The starting design was a 116-residue nanobody, and modelling could not place it reliably on its target, a (2Fe-2S)-binding protein from Actinomycetes. All structures and binding effects here are computed estimates that await experimental testing. Residues are numbered sequentially along each chain.

Target: MTAEAIRVARTDATGNTVLEVEIYGSTHVLDWPPGKKLLDVLLDAGIDAPYVCRESACATCICSVKSGQTRMLMNESLIDSEVADGFTLACQTLPESDRVQIFFDG

Starting binder: EVKLVESGGGLVQPGGSLRLSCAASGSGSIIFSMGWYRQTPGKQRDLVADIRISGRTNYGDSVKGRFTISRDNTKNTVYLQMNSLKPEDTAVYYCYGRTLIGVEYWGQGTQVTVSS

Predicted structure:
Amino acid sequence: MTAEAIRVARTDATGNTVLEVEIYGSTHVLDWPPGKKLLDVLLDAGIDAPYVCRESACATCICSVKSGQTRMLMNESLIDSEVADGFTLACQTLPESDRVQIFFDG
Amino acid sequence: EVKLVESGGGLVQPGGSLRLSCAASGSGSIIFSMGWYRQTPGKQRDLVADIRISGRTNYGDSVKGRFTISRDNTKNTVYLQMNSLKPEDTAVYYCYGRTLIGVEYWGQGTQVTVSS
């Protein structure tokens, strides 16, 4: 029952979100602490995610939320319909669910 | 509404260089993809190059290694550096943009002529 034990360990209720990110043809699974911005999690893990301004204004860090819930701290560049379609700015994004899947189309 | 304004076209000798610019203005949707198509009389528009907001590029086969596309997301401007120009590069070059939701915008075109 190694698969069940592995799943239990990965769903540990420490308060961290399980982040799955697909970028540049690779998939990464990371711990996403509460209150930490998505871009910072990626950069701290050595993933070369795109960004410029870090202030929500330029949208270079744009990505798609494939599943789960997120929130942006600031949003000066995406319109409401883009957000409703699942787009978010990695430099401003916080997790709001136990698991979030992110895709960078790049 | 998004408006695309091109500049930088003109007449150049074979082997020469030109740099095209295209600035996007207007409020609203993010322009996910920007780039250039070109058209000669009686033919369809062909992809020259495009660049996504992330910086990822795509080039038409006939321009690889000679043309370089780049983009400044803070200015919503795309640039095409055209080196080693050939007579077959003569065309009207159209700036192109596509939003996240698939709406397409086109510039009015700028003439590039490569001739002795």

The binder substitutions S29→R in CDR1 and G102→K in CDR3 left predicted binding on par with the start. With two added positive charges, the nanobody still had no dependable position.

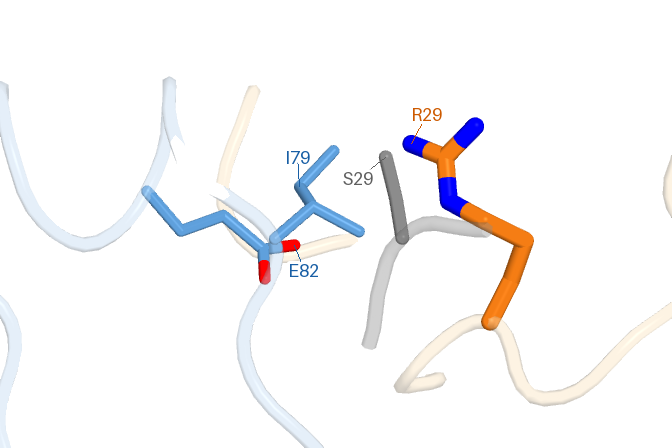
S29→R near target I79 and E82, with the old side chain gray, the new one orange and target residues blue. Each close-up shows one of several predicted models, with close polar atoms joined by dashes; the text goes by what most predictions agree on, which may be fewer bonds.

Pairing S29→R with V103→N in CDR3 looked like a wash in the model. Again no defined interface emerged, and the starting design stayed.

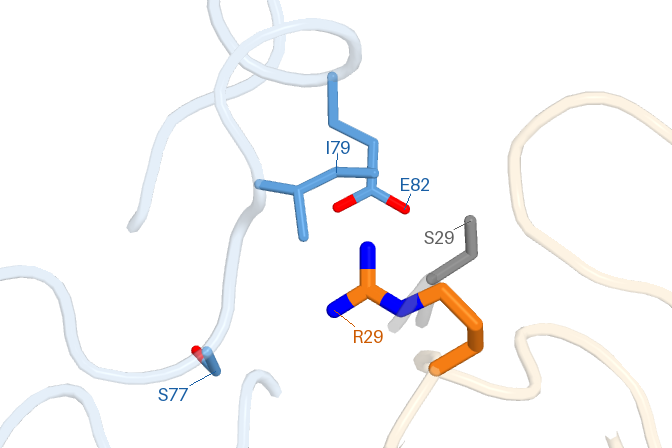
S29→R near target S77, I79 and E82.

The G55→F variant was predicted to bind more avidly than the start and became the best design so far. The binder now docked, with the new CDR2 ring against target V52 and T60. Glycine has no side chain, so phenylalanine probably supplied a missing hydrophobic anchor.

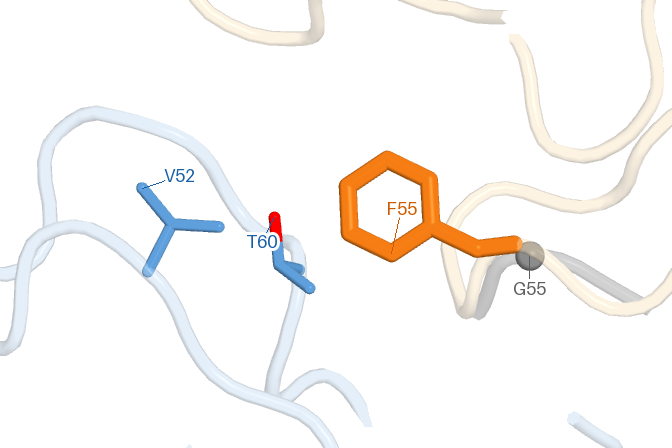
G55→F with target V52 and T60.

Together, I30→D, S54→D and I101→V made predicted binding far weaker, and the docking was lost. Binder I30 had lain against target A59, S77, L78 and E82, while S54 had touched P50 and hydrogen-bonded to the G106 backbone. I101 had only grazed target D85. Two new carboxylates may have been unwelcome near the target's acidic E82 and D105.

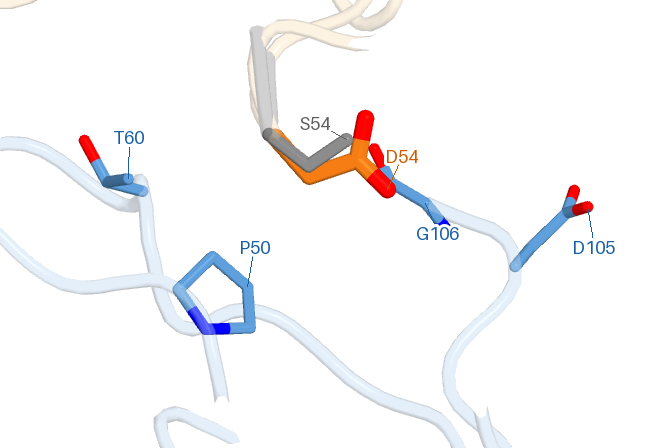
S54→D overlaid on the earlier pose, with target P50, T60, D105 and G106.

The I53→L, F55→G and I101→R variant looked like a step backward in the model, with no settled placement. Binder I53 had rested on target A59 and T60. Removing the F55 ring was a plausible cause, though the other substitutions may have contributed.

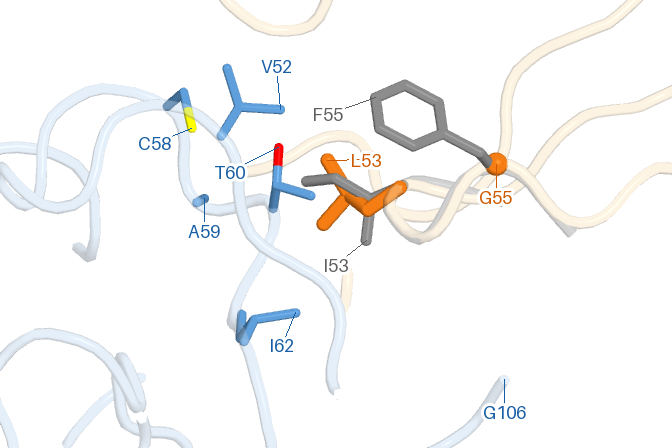
I53→L and F55→G with target V52, A59 and T60.

With F32→W, F55→W and L100→P, the binder was expected to bind far less avidly and no longer docked reliably. Its F32 had leaned on target D105, F55 on V52 and T60, and L100 on I62, E82 and F87. Larger rings may have crowded the interface, and proline may have bent CDR3.

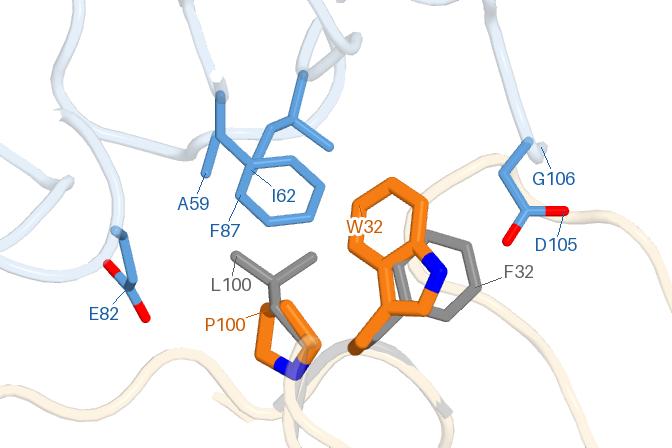
F32→W and L100→P overlaid on the earlier pose, with target I62, E82, F87 and D105.

F32→K with I53→S made predicted binding inferior to the best design so far and left the placement uncertain. Lysine might have paired with target D105, but serine offered little of the nonpolar surface that isoleucine had presented to A59 and T60.

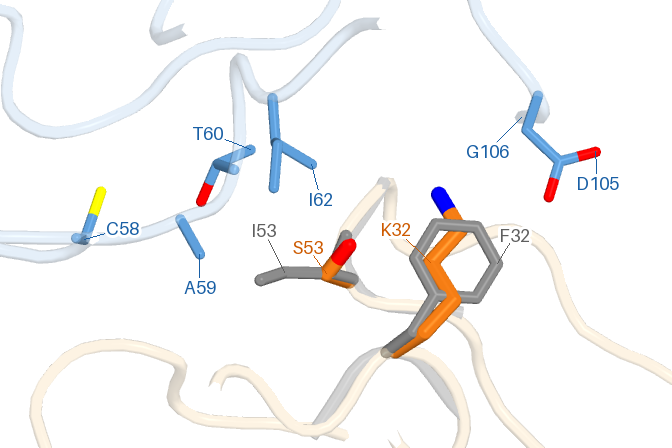
F32→K and I53→S with target A59, T60 and D105.

The I53→W and S54→Y variant looked like a large computed setback, again without a defined interface. Two neighbouring aromatics were probably too bulky where CDR2 had approached target P50, A59, T60 and G106.

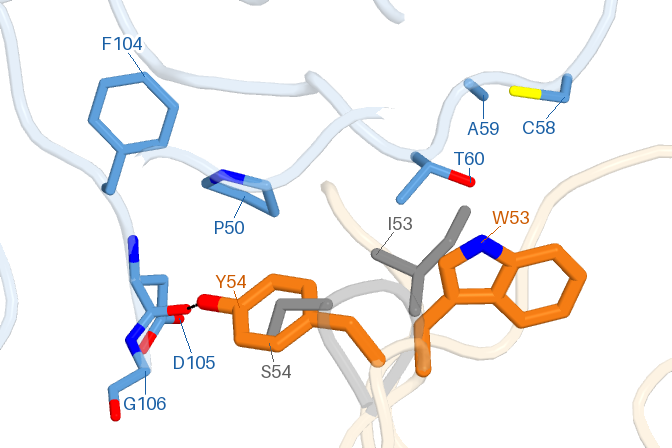
I53→W and S54→Y with target P50, A59, T60 and G106.

The L100→I variant was predicted to bind about as well as the best design so far and was not kept. Isoleucine met the same target residues, I62, E82 and F87, while binder R56 gained contact with target Y24. Either aliphatic shape appeared acceptable in this setting.

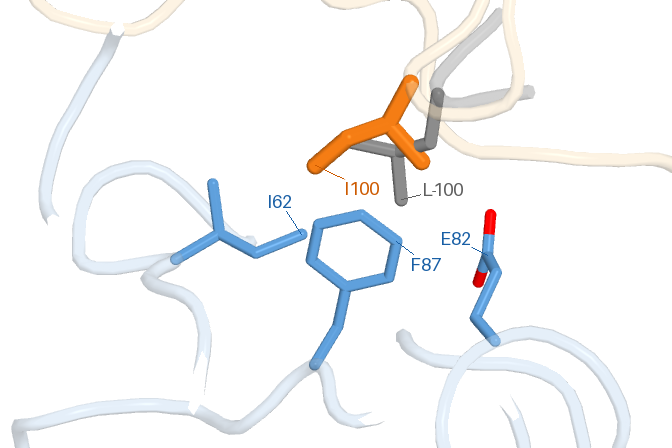
L100→I with target I62, E82 and F87.

S54→T with R56→L also left predicted binding level and was set aside. Threonine kept the contact with target P50 but lacked serine's hydrogen bond to G106. R56 had only brushed target Y24 and G106, and leucine found no lasting partner. Neither lost interaction seemed essential.

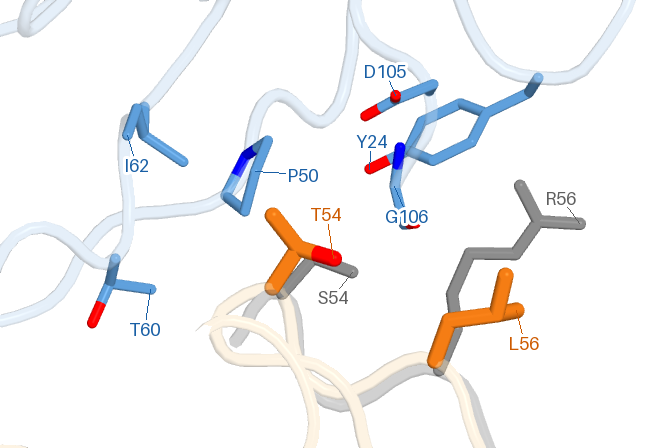
S54→T and R56→L with target Y24, P50 and G106.

F32→H with S54→G looked like an improvement in the model, and both were carried forward. Histidine stayed against target D105 and added a hydrogen bond to its backbone, which a phenyl ring cannot form. G54 gave up target P50, but binder residues 54, 55 and 56 now all made backbone hydrogen bonds with the G106 backbone. Glycine may have let CDR2 close around the target's last residue, although the two substitutions were not separated.

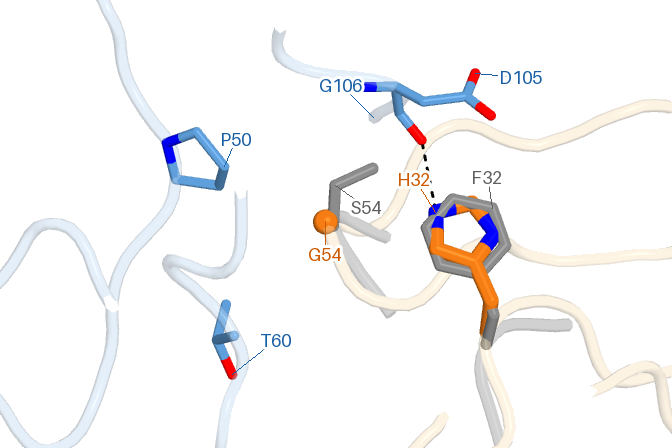
F32→H and S54→G with target P50, D105 and G106.

The I53→L and L100→E variant was expected to bind far less avidly and lost its defined position. Binder I53 had touched target A59. Glutamate probably clashed with the chemistry of the L100 site, bringing negative charge to hydrophobic I62 and F87 and acidic E82.

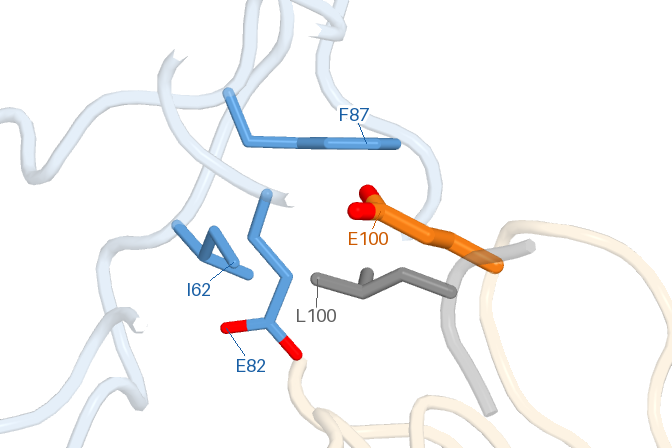
L100→E overlaid on the earlier pose, with target I62, E82 and F87.

G28→K with R52→K gave predicted binding superior to the best design so far, and both were kept. Binder K52 preserved arginine's salt bridge to target D105 and its contact with G106, and also nestled against D105. G28 had skimmed target S77, I79 and E82, whereas K28 skimmed only I79. The closer fit at D105 offered one possible explanation.

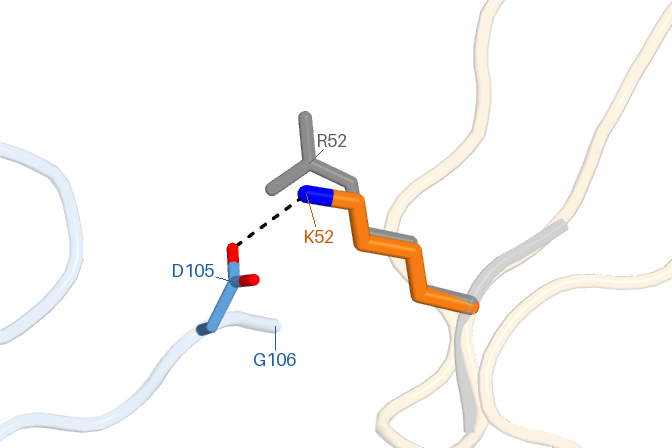
R52→K with target D105 and G106.

I30→F looked like a large step backward in the model, although the binder stayed docked. Isoleucine had fitted among target A59, I62, S77, L78 and E82, with a hydrogen bond from its backbone to E82. Phenylalanine kept A59 and S77 and reached C58, but lost the rest. The flat ring apparently fitted poorly, and a new hydrogen bond from binder S29 to target E82 did not compensate.

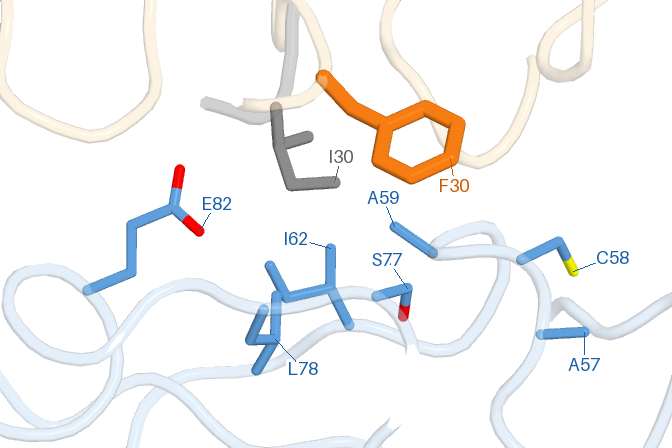
I30→F with target C58, A59, I62, S77, L78 and E82.

The R56→Q, I101→P and G102→E variant was predicted to bind more avidly and became the best design so far. Q56 touched target G106 as arginine had, and neither P101 nor E102 held a target contact. Binder K52 kept its salt bridge but lay less closely against D105. The contacts did not explain the gain.

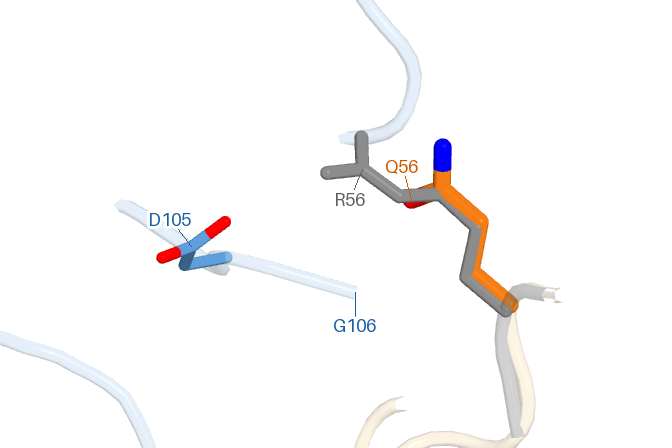
R56→Q with target D105 and G106.

Q56→R with L100→I made predicted binding inferior. R56 added a backbone hydrogen bond with target G106, and binder K52 moved back against D105, but I100 lost target I62 while keeping E82 and F87. Since L100→I had been neutral earlier, the cost may have come from arginine or from the altered CDR3 around position 100.

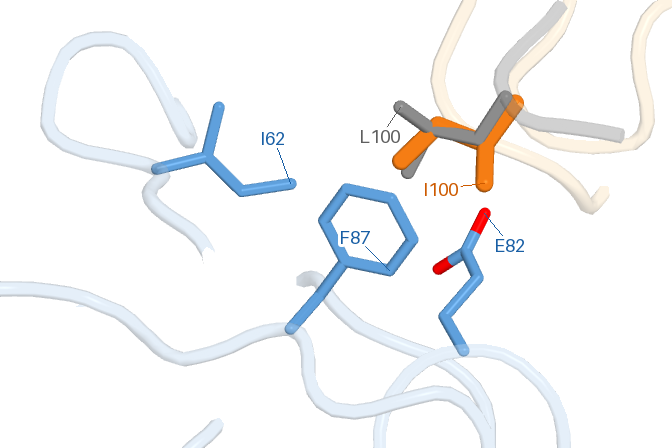
L100→I with target I62, E82 and F87.

The K52→R reversion looked like a major loss in the model, leaving no reliable placement. Lysine had formed a salt bridge with target D105 and touched G106. Arginine had done the same in earlier designs, so the preference for lysine probably depended on the surrounding substitutions.

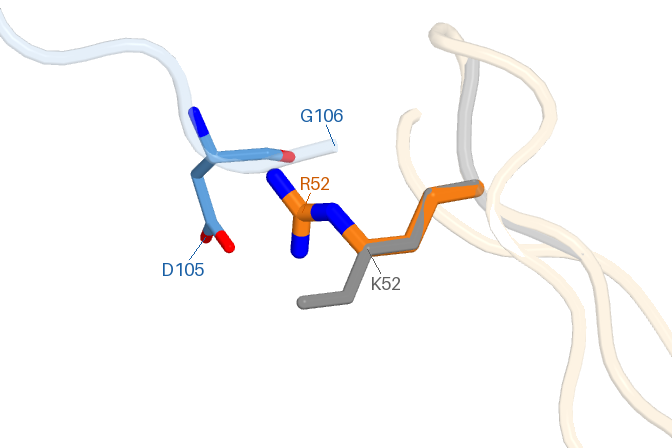
K52→R overlaid on the earlier pose, with target D105 and G106.

The S29→G, I53→L and F55→M variant was expected to bind far less avidly, and its docking was unresolved. Binder S29 had only grazed target I79 and E82, but I53 had touched A59, and F55 had covered V52 and T60 while hydrogen-bonding to G106 through its backbone. Flexible methionine may have replaced the ring poorly. Every variant containing L53 had also fared worse, though that substitution was never tried alone.

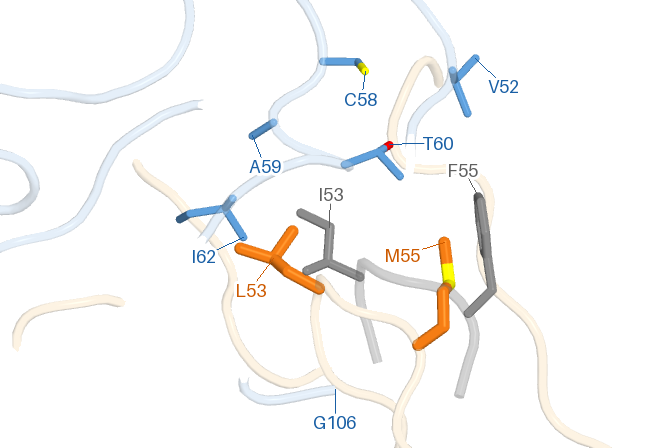
I53→L and F55→M with target V52, A59, T60 and G106.

The best design overall carried G28→K, F32→H, R52→K, S54→G, G55→F, R56→Q, I101→P and G102→E. It had a confidently modelled interface and was predicted to bind far better than the start.

Final binder: EVKLVESGGGLVQPGGSLRLSCAASGSKSIIHSMGWYRQTPGKQRDLVADIKIGFQTNYGDSVKGRFTISRDNTKNTVYLQMNSLKPEDTAVYYCYGRTLPEVEYWGQGTQVTVSS

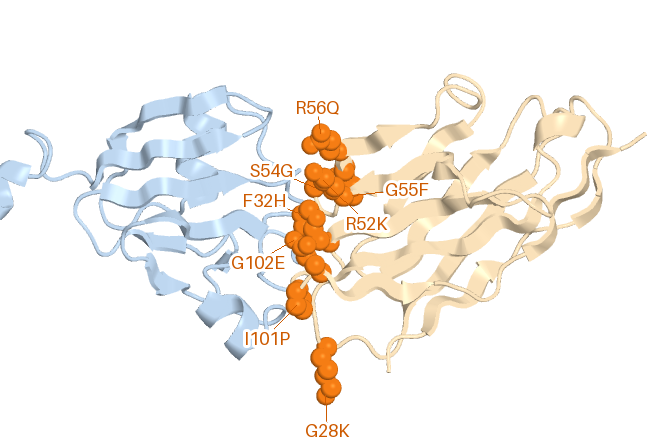
The final complex, with the target pale blue, the binder pale orange and side chains that differ from the start as orange spheres.

On this target, the predictions favored well-fitted hydrophobic side chains: binder F55 over target V52 and T60, I53 on A59, I30 against A59, S77 and L78, and L100 against I62, E82 and F87. Single substitutions supported phenylalanine at 55 and isoleucine at 30 most directly. The I30 backbone also hydrogen-bonded to target E82, and framework N73 to target T60.

At the target's end, the predictions favored polar partners: binder K52 for a salt bridge with D105, H32 for a hydrogen bond to its backbone, and G54 and F55 for backbone bonds to G106, with Q56 alongside. They disfavored phenylalanine at binder position 30 and, in the final setting, arginine at 52. On the weaker evidence of combined substitutions, they also argued against acidic residues at 30, 54 or 100, proline at 100, larger aromatics at 32 or 53 to 55, and replacing I53 or F55.